Mutating a minibinder against an SgcJ/EcaC family oxidoreductase

The target is an SgcJ/EcaC family oxidoreductase from Alphaproteobacteria.

Target sequence: MSAQEDIAKANAEFGAAFAAGNAEGVANCYTENGWFMVPGAPTLKGREAITAGFQGLMDSGITAAALKTDELEDLGDTAIETGEYILYAGDDIADQGRFMVNWKNIYGKWYLHRDIINSTVAAAE

Starting binder sequence: LSKEELEAVLAVMEVILPRMKRRARRLNPNVETDGSEAARRARRLFRRAESAIERVREEIAAS

The predicted pose of the binder on its target:
Amino acid sequence: MSAQEDIAKANAEFGAAFAAGNAEGVANCYTENGWFMVPGAPTLKGREAITAGFQGLMDSGITAAALKTDELEDLGDTAIETGEYILYAGDDIADQGRFMVNWKNIYGKWYLHRDIINSTVAAAE
Amino acid sequence: LSKEELEAVLAVMEVILPRMKRRARRLNPNVETDGSEAARRARRLFRRAESAIERVREEIAAS
């Protein structure tokens, strides 16, 4: 199975965990020392902090994340994905933008290692 | 979680809420006062998010 197919499956697993309200499941898609980087906030580092971050978003009413891959560069045991995301609160869009993810393959499974998003929604003034 | 980690979580939540409000106001400039069902649902979402933020602030204060 190609890295593109495997990473599409990993992104589907991420989305399913999010839709189930399973913050720990979302964080387990990252490497043990993974980073989640949101503009305007310090980096969330490691699965415990990432779990708390996604739990906080879910507690705030965010119900789903839709991800679309625009490009994947397969570099062997690492890959660079660029894409677009939408965060939903029920049927409403709460946030949207672009992302870049550095993926790592660990024992045949792909994990998000460094995940940075760039919201295209203007911050409140 | 350490206090610093909780503060990072809080910051993430505080980035998202204004974006939710800005988008809602663009769709309905009267969302804060409108009596429609859609506007009332939006305000319930804002209060849910505000309550979640406050709970994290309380956890930080207790740490």
């Amino acid at each position: 199975m190609s890295a593109q197919e495997d990473i599409a499956k990993a992104n589907a697993e991420f989305g399913a965990a999010f839709a189930a309200g399973n913050a720990e499941g979302v964080a387990n898609c990252y490497t043990e020392n993974g980073w989640f980087m949101v503009p305007g906030a310090p980096t969330l580092k490691g699965r415990e902090a990432i779990t708390a971050g996604f739990q906080g978003l879910m507690d705030s009413g965010i119900t789903a994340a839709a991800l679309k891959t625009d490009e994947l560069e397969d570099l062997g045991d690492t890959a660079i994905e660029t894409g677009e995301y939408i965060l939903y609160a029920g049927d409403d869009i709460a946030d949207q933008g672009r992302f870049m993810v550095n993926w790592k393959n660990i024992y045949g499974k792909w994990y998000l290692h460094r995940d940075i998003i760039n919201s295209t929604v203007a911050a409140a003034e | 979680l350490s206090k610093e980690e909780l503060e990072a979580v809080l910051a993430v939540m505080e980035v998202i809420l204004p974006r939710m409000k800005r988008r809602a106001r663009r769709l309905n400039p009267n969302v804060e006062t409108d009596g429609s069902e859609a506007a009332r649902r939006a305000r319930r979402l804002f209060r849910r998010a505000e309550s979640a933020i406050e709970r994290v602030r309380e956890e930080i204060a207790a740490s």

Every structure and every effect on binding described here comes from computation rather than from an experiment.

The first step mutates the binder's alanine 8, in helix 1, to tryptophan, and the predicted outcome for binding is a large decline. Alanine rests against the target's Pro42, whereas the indole also reaches Phe36, Val38, Leu44 and Leu57, among others, and hydrogen-bonds to the Pro42 backbone. Meanwhile the binder's Val9 slips from target Ala52 and Gly53 to Gly56, suggesting that the ring fits only by displacing the helix. The starting design remains the baseline, the best design so far.

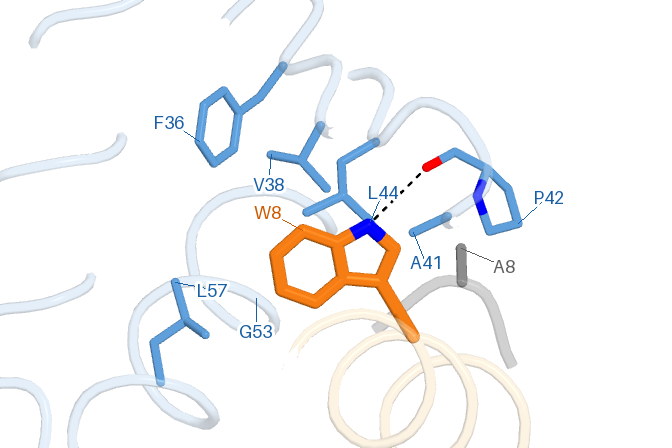
Alanine 8 to tryptophan, with the old side chain gray, the new one orange, and target residues, including Phe36, Pro42 and Leu44, blue. These views use one predicted model apiece and draw its polar contacts as dashes; the text counts only contacts that most of the models share.

With arginine 19 to asparagine, further along helix 1, we'd expect stronger binding than the baseline's. Both side chains hydrogen-bond to the target's Ser119 and touch Val121, but asparagine adds a hydrogen bond to Asp95, albeit one that comes and goes between models. The short amide probably suits this polar spot better than a long, flexible arginine. Asn19 joins the baseline.

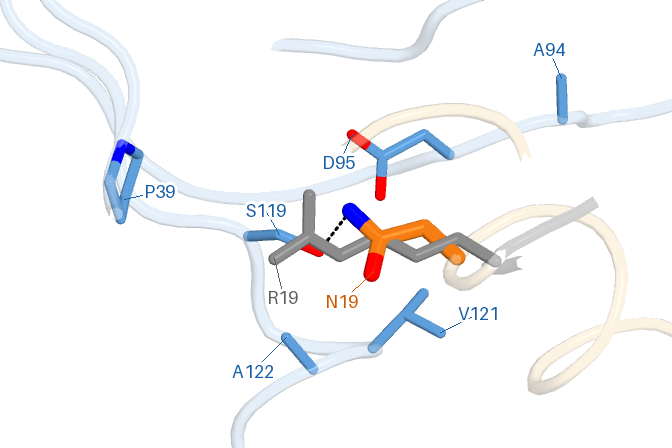
Arginine 19 to asparagine, near target Asp95, Ser119 and Val121.

Mutating arginine 26 to serine, also in helix 1, is predicted to reduce binding. The arginine hydrogen-bonds to the backbone of the target's Val121 and lies against Ala124. Serine, apparently too short to span the gap, makes no lasting contact, so Arg26 stays.

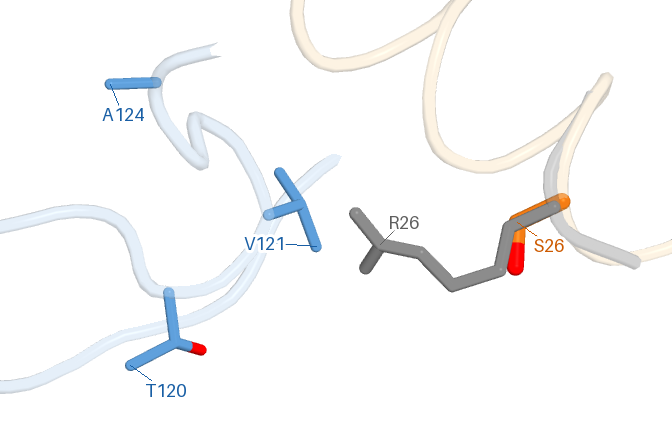
Arginine 26 to serine, with target Thr120, Val121 and Ala124.

For the binder carrying alanine 49 to serine, in helix 2, the modelled association is favored over the baseline. Either residue sits against the target's Ser60. A small hydroxyl is a reasonable neighbor for another serine, but no new hydrogen bond appears, and the contacts leave the gain unexplained. Ser49 is carried forward with Asn19.

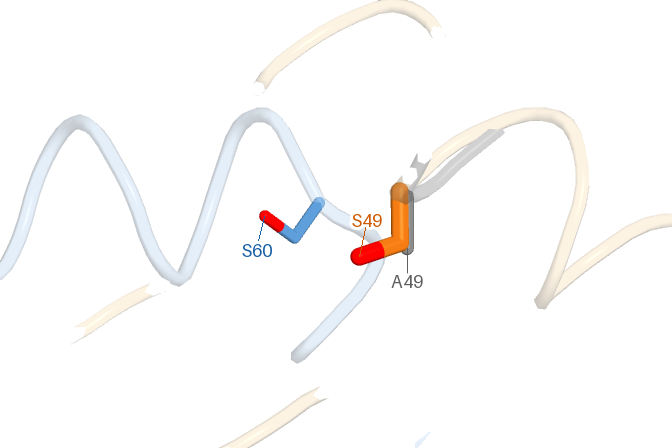
Alanine 49 to serine, beside target Ser60.

The next step changes arginine 41 to leucine in helix 2, and the computed result is a decline in binding. Arginine forms a salt bridge with the target's Asp92, while leucine finds no stable partner. Losing the charge pair is the likely cost, and the mutation is dropped.

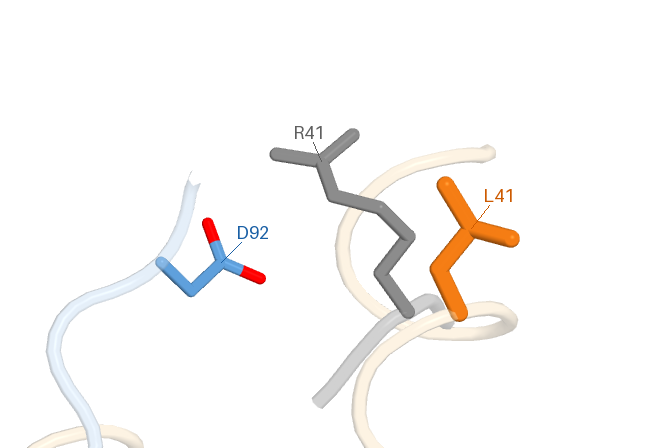
Arginine 41 to leucine, with target Asp92.

For alanine 38 to proline, we'd expect binding on par with the baseline's. Neither residue engages the target from this position early in helix 2. Proline is often tolerated near the start of a helix, which may be why it does no evident harm. The baseline keeps alanine.

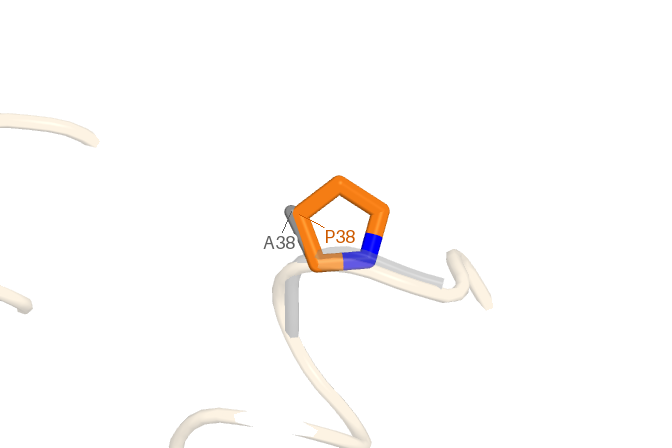
Alanine 38 to proline, with no target residue close enough to draw.

What arginine 48 to histidine does to predicted binding is reduce it. From helix 2, arginine hydrogen-bonds to the backbone of the target's Met58 and Asp59 and leans on Ser60 and Gly61. Histidine retains only the Asp59 bond and the Ser60 contact. A target helix ends here, and its exposed carbonyls plausibly prefer a long, positively charged donor, so Arg48 is retained.

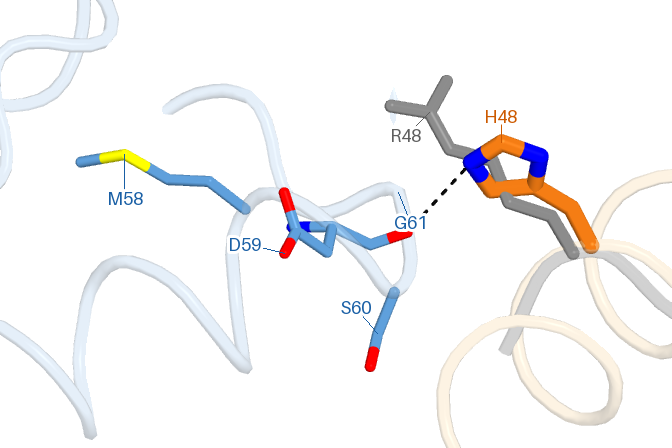
Arginine 48 to histidine, with target Met58, Asp59, Ser60 and Gly61.

With valine 12 to isoleucine in helix 1, the computed association is disfavored relative to the baseline. Valine nestles against the target's Val38 and Leu44, and isoleucine keeps both while extending to Phe36. No lost contact accounts for the decline, though the extra carbon may crowd an already snug hydrophobic patch. Valine stays.

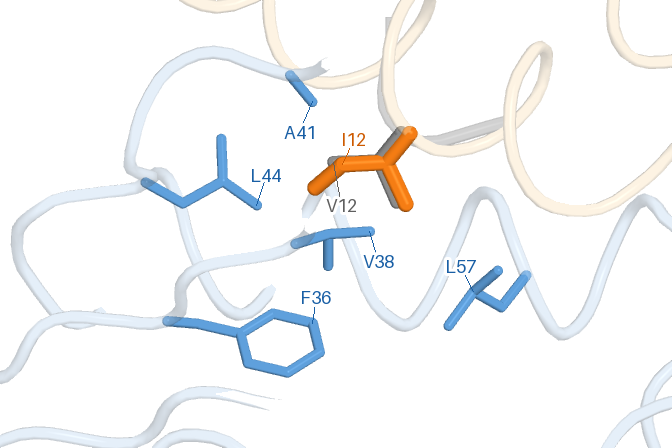
Valine 12 to isoleucine, among target Phe36, Val38, Leu44 and Leu57.

A turn earlier in the same helix, the mutation is valine 9 to tyrosine, and predicted binding falls sharply. Valine lies over the target's Ala52 and Gly53, whose small size lets the helices approach closely. Tyrosine instead meets Gln55, Gly56 and Asp59, hydrogen-bonding to the aspartate. The binder's Leu1 loses target Glu48 and Ala52, and its Ala8 loses Pro42, so the ring seems to pry this end of the helix out of place. The baseline is unchanged.

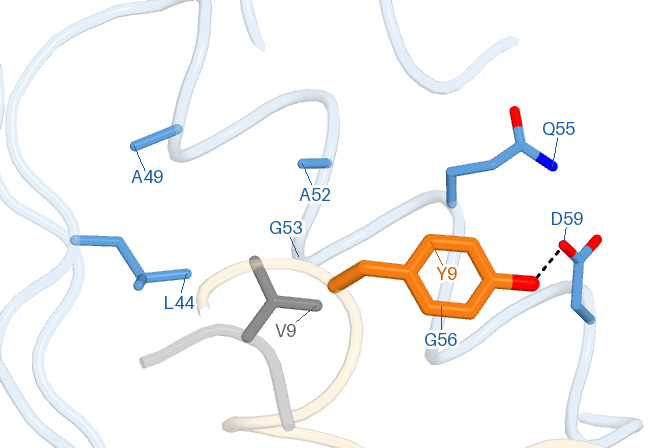
Valine 9 to tyrosine, with target Ala52, Gly53, Gln55, Gly56 and Asp59.

For the reversion of asparagine 19 to arginine, we'd expect weaker binding than the baseline's. Asparagine hydrogen-bonds to the target's Ser119, while arginine this time touches Asp95, Ser119 and Val121 without any such bond. The binder's Val15 also loses target Val38, a contact that arrived with the asparagine. Both directions of the swap thus point to a better fit for the compact amide, which is kept.

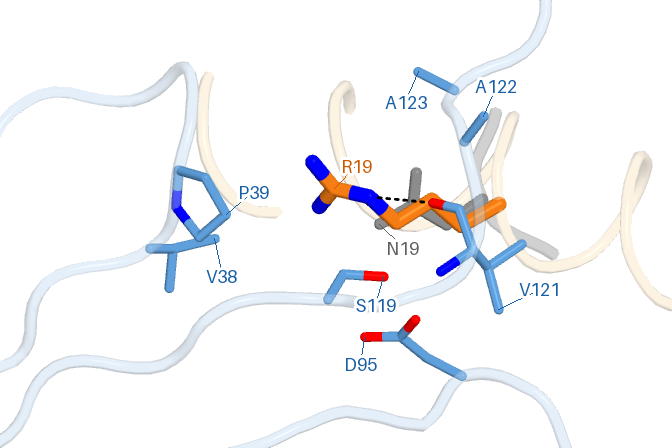
Asparagine 19 to arginine, near target Asp95, Ser119 and Val121.

Changing alanine 11 to lysine in helix 1 does essentially nothing to modelled binding. Alanine touches the target's Ala41, and lysine adds Pro42 but forms no salt bridge. The position probably lies at the rim, where a long side chain can escape into solvent. The lysine is not adopted.

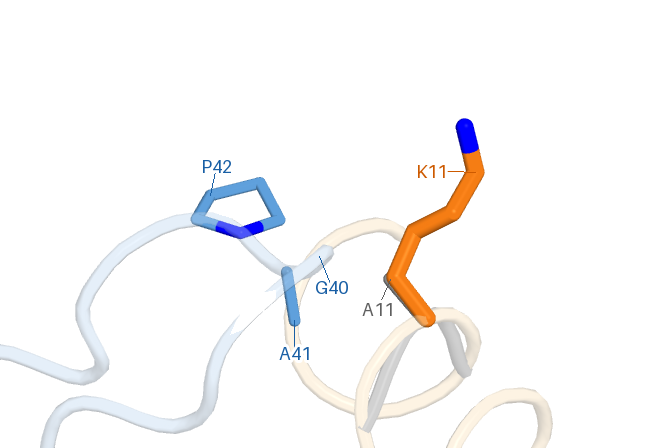
Alanine 11 to lysine, beside target Gly40, Ala41 and Pro42.

For the binder carrying glutamate 5 to tryptophan, the predicted association is strongly disfavored. Glutamate, near the start of helix 1, only grazes the target's Ala49, whereas tryptophan presses against Ala49 and Lys45. Nothing is lost elsewhere, so the contacts don't explain a drop this large, although the rigid indole may be too bulky here. It is discarded.

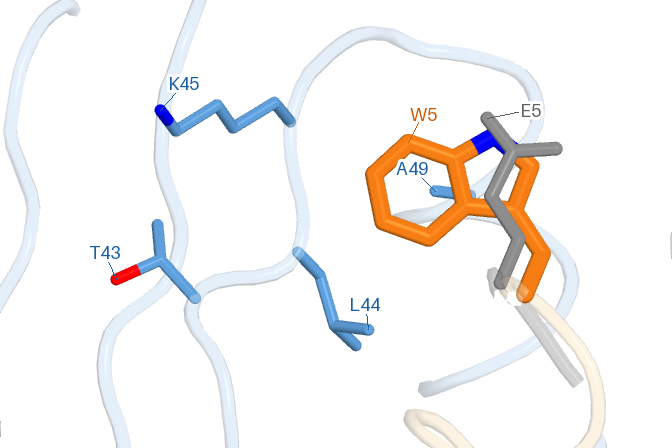
Glutamate 5 to tryptophan, with target Leu44, Lys45 and Ala49.

The following step mutates arginine 26 to valine, and the predicted outcome is a decline in binding. The hydrogen bond to the backbone of target Val121 disappears, and valine makes no sustained contact of its own. Polar serine and nonpolar valine both fall short, which suggests that this position needs a donor with reach. Arginine again stays.

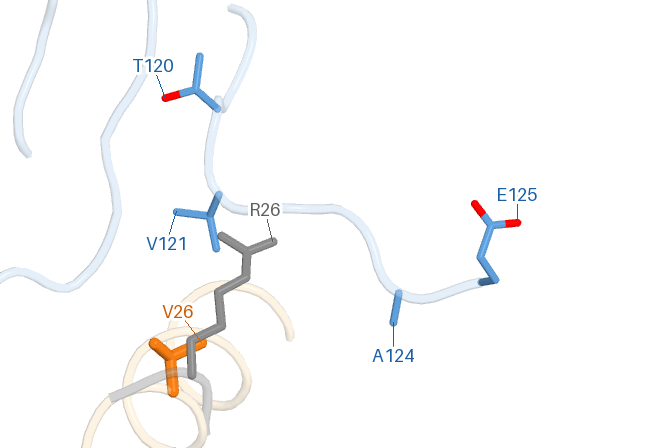
Arginine 26 to valine, with target Val121, Ala124 and Glu125.

With arginine 22 to tryptophan in helix 1, we'd expect binding to be weaker than the baseline's. In this model arginine runs along the target's Val121 and Ala122 and forms a salt bridge with Glu125, while tryptophan merely brushes Val121. The salt bridge isn't present in every model, but a flexible cation seems better able to follow the target's C-terminal tail than a stiff ring. Arg22 remains.

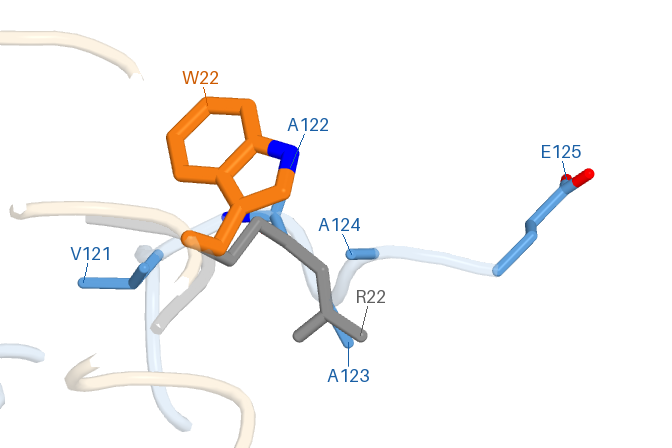
Arginine 22 to tryptophan, along target Val121, Ala122 and Glu125.

The computed effect of alanine 52 to arginine, in the binder's helix 2, is to reduce binding greatly. Alanine sits against the target's Asp59, and arginine preserves that contact and adds a hydrogen bond to its backbone. However, the binder's Arg48 loses its bond to target Met58 and its contact with Gly61. A second large cation one turn away probably disturbs the one already well placed, and the mutation is left behind.

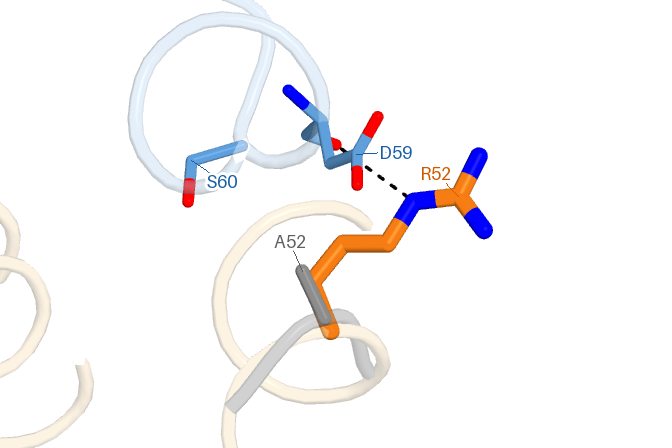
Alanine 52 to arginine, beside target Asp59 and Ser60.

For the binder with glutamate 5 to isoleucine, the modelled association is favored over the baseline. Where glutamate hardly reaches the target's Ala49, isoleucine settles against both Glu48 and Ala49, and the binder's Val12 regains a contact with target Leu57. Removing a negative charge near Glu48 may help, but tryptophan removes it too, so the moderate size and shape of isoleucine are the likelier explanation. Ile5 joins Asn19 and Ser49 in the baseline.

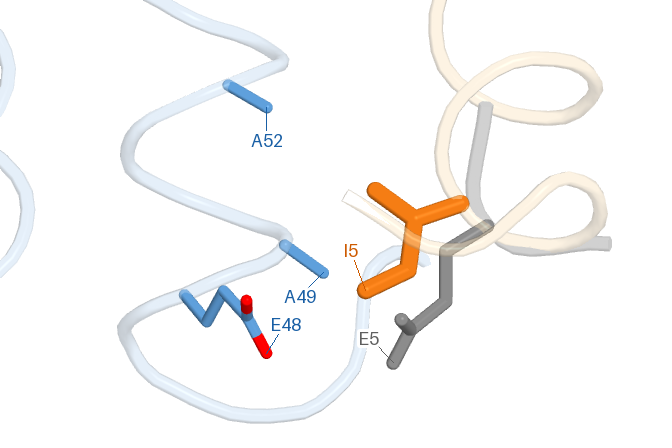
Glutamate 5 to isoleucine, with target Glu48, Ala49 and Ala52.

Alanine 38 to proline is tried again on this new baseline, and the predicted outcome is no real change in binding. This helix 2 position still has no persistent contact with the target as either residue, and alanine is kept.

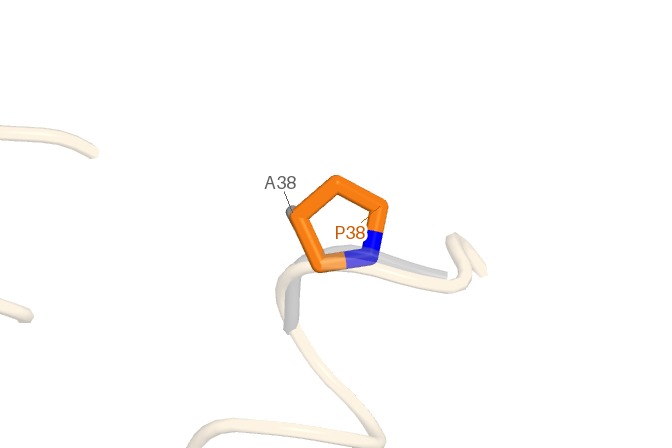
Alanine 38 to proline, with no target residue near enough to show.

For glutamate 37 to proline, next door in helix 2, we'd expect binding to be about level with the baseline's. Neither side chain holds a contact with the target, so removing the charge and stiffening the backbone here presumably matter little to the interface. Glutamate stays.

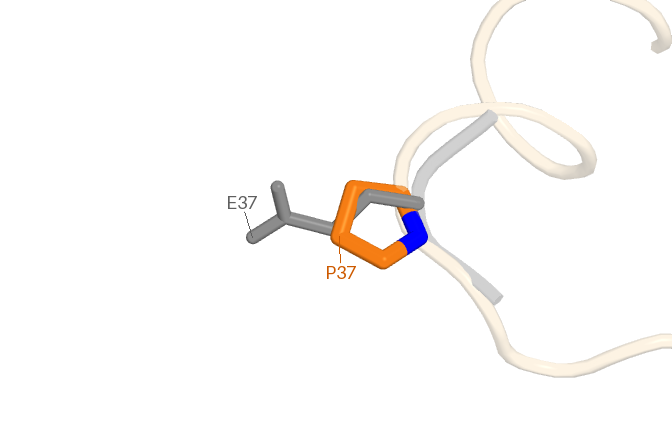
Glutamate 37 to proline, with no target residue within drawing distance.

The best design overall combines glutamate 5 to isoleucine, arginine 19 to asparagine and alanine 49 to serine. Its predicted binding is far better than the starting design's, and its interface is modelled with confidence.

Final binder sequence: LSKEILEAVLAVMEVILPNMKRRARRLNPNVETDGSEAARRARRLFRRSESAIERVREEIAAS

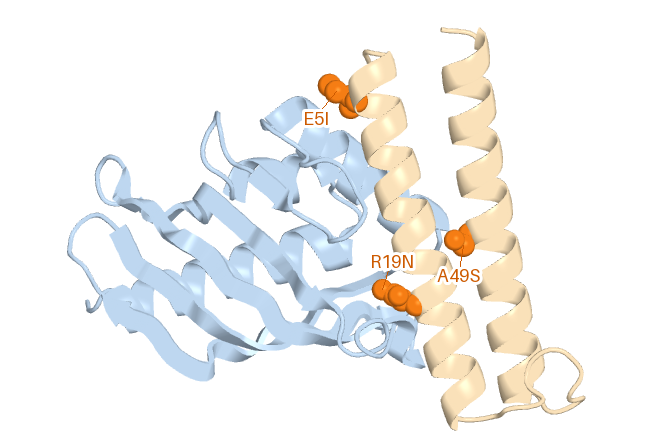
The whole final complex, with the target pale blue, the binder pale orange, and the side chains that differ from the start as orange spheres.

Against this target, the predictions favor small to medium aliphatic side chains along the first half of helix 1. That means isoleucine at binder position 5 against the target's Glu48 and Ala49, alanine at 8 against Pro42, valine at 9 over Ala52 and Gly53, and valine at 12 among Val38, Leu44 and Leu57. Further along, the preference turns polar, with a short amide at 19 bonding to target Ser119 and long arginines at 22 and 26 reaching the tail around Val121.

On helix 2, the predictions favor arginine at 41 to pair with the target's Asp92, arginine at 48 for the backbone of Met58 and Asp59, serine at 49 beside Ser60, and a small alanine at 52 against Asp59. Binder positions 11, 37 and 38 appear indifferent to the mutations tried. The models argue against replacing the arginines at 22, 26, 41 and 48, and most strongly against large aromatics at 5, 8 or 9 or an arginine at 52. Such bulky residues make new contacts of their own, but often at the expense of their neighbors' fit.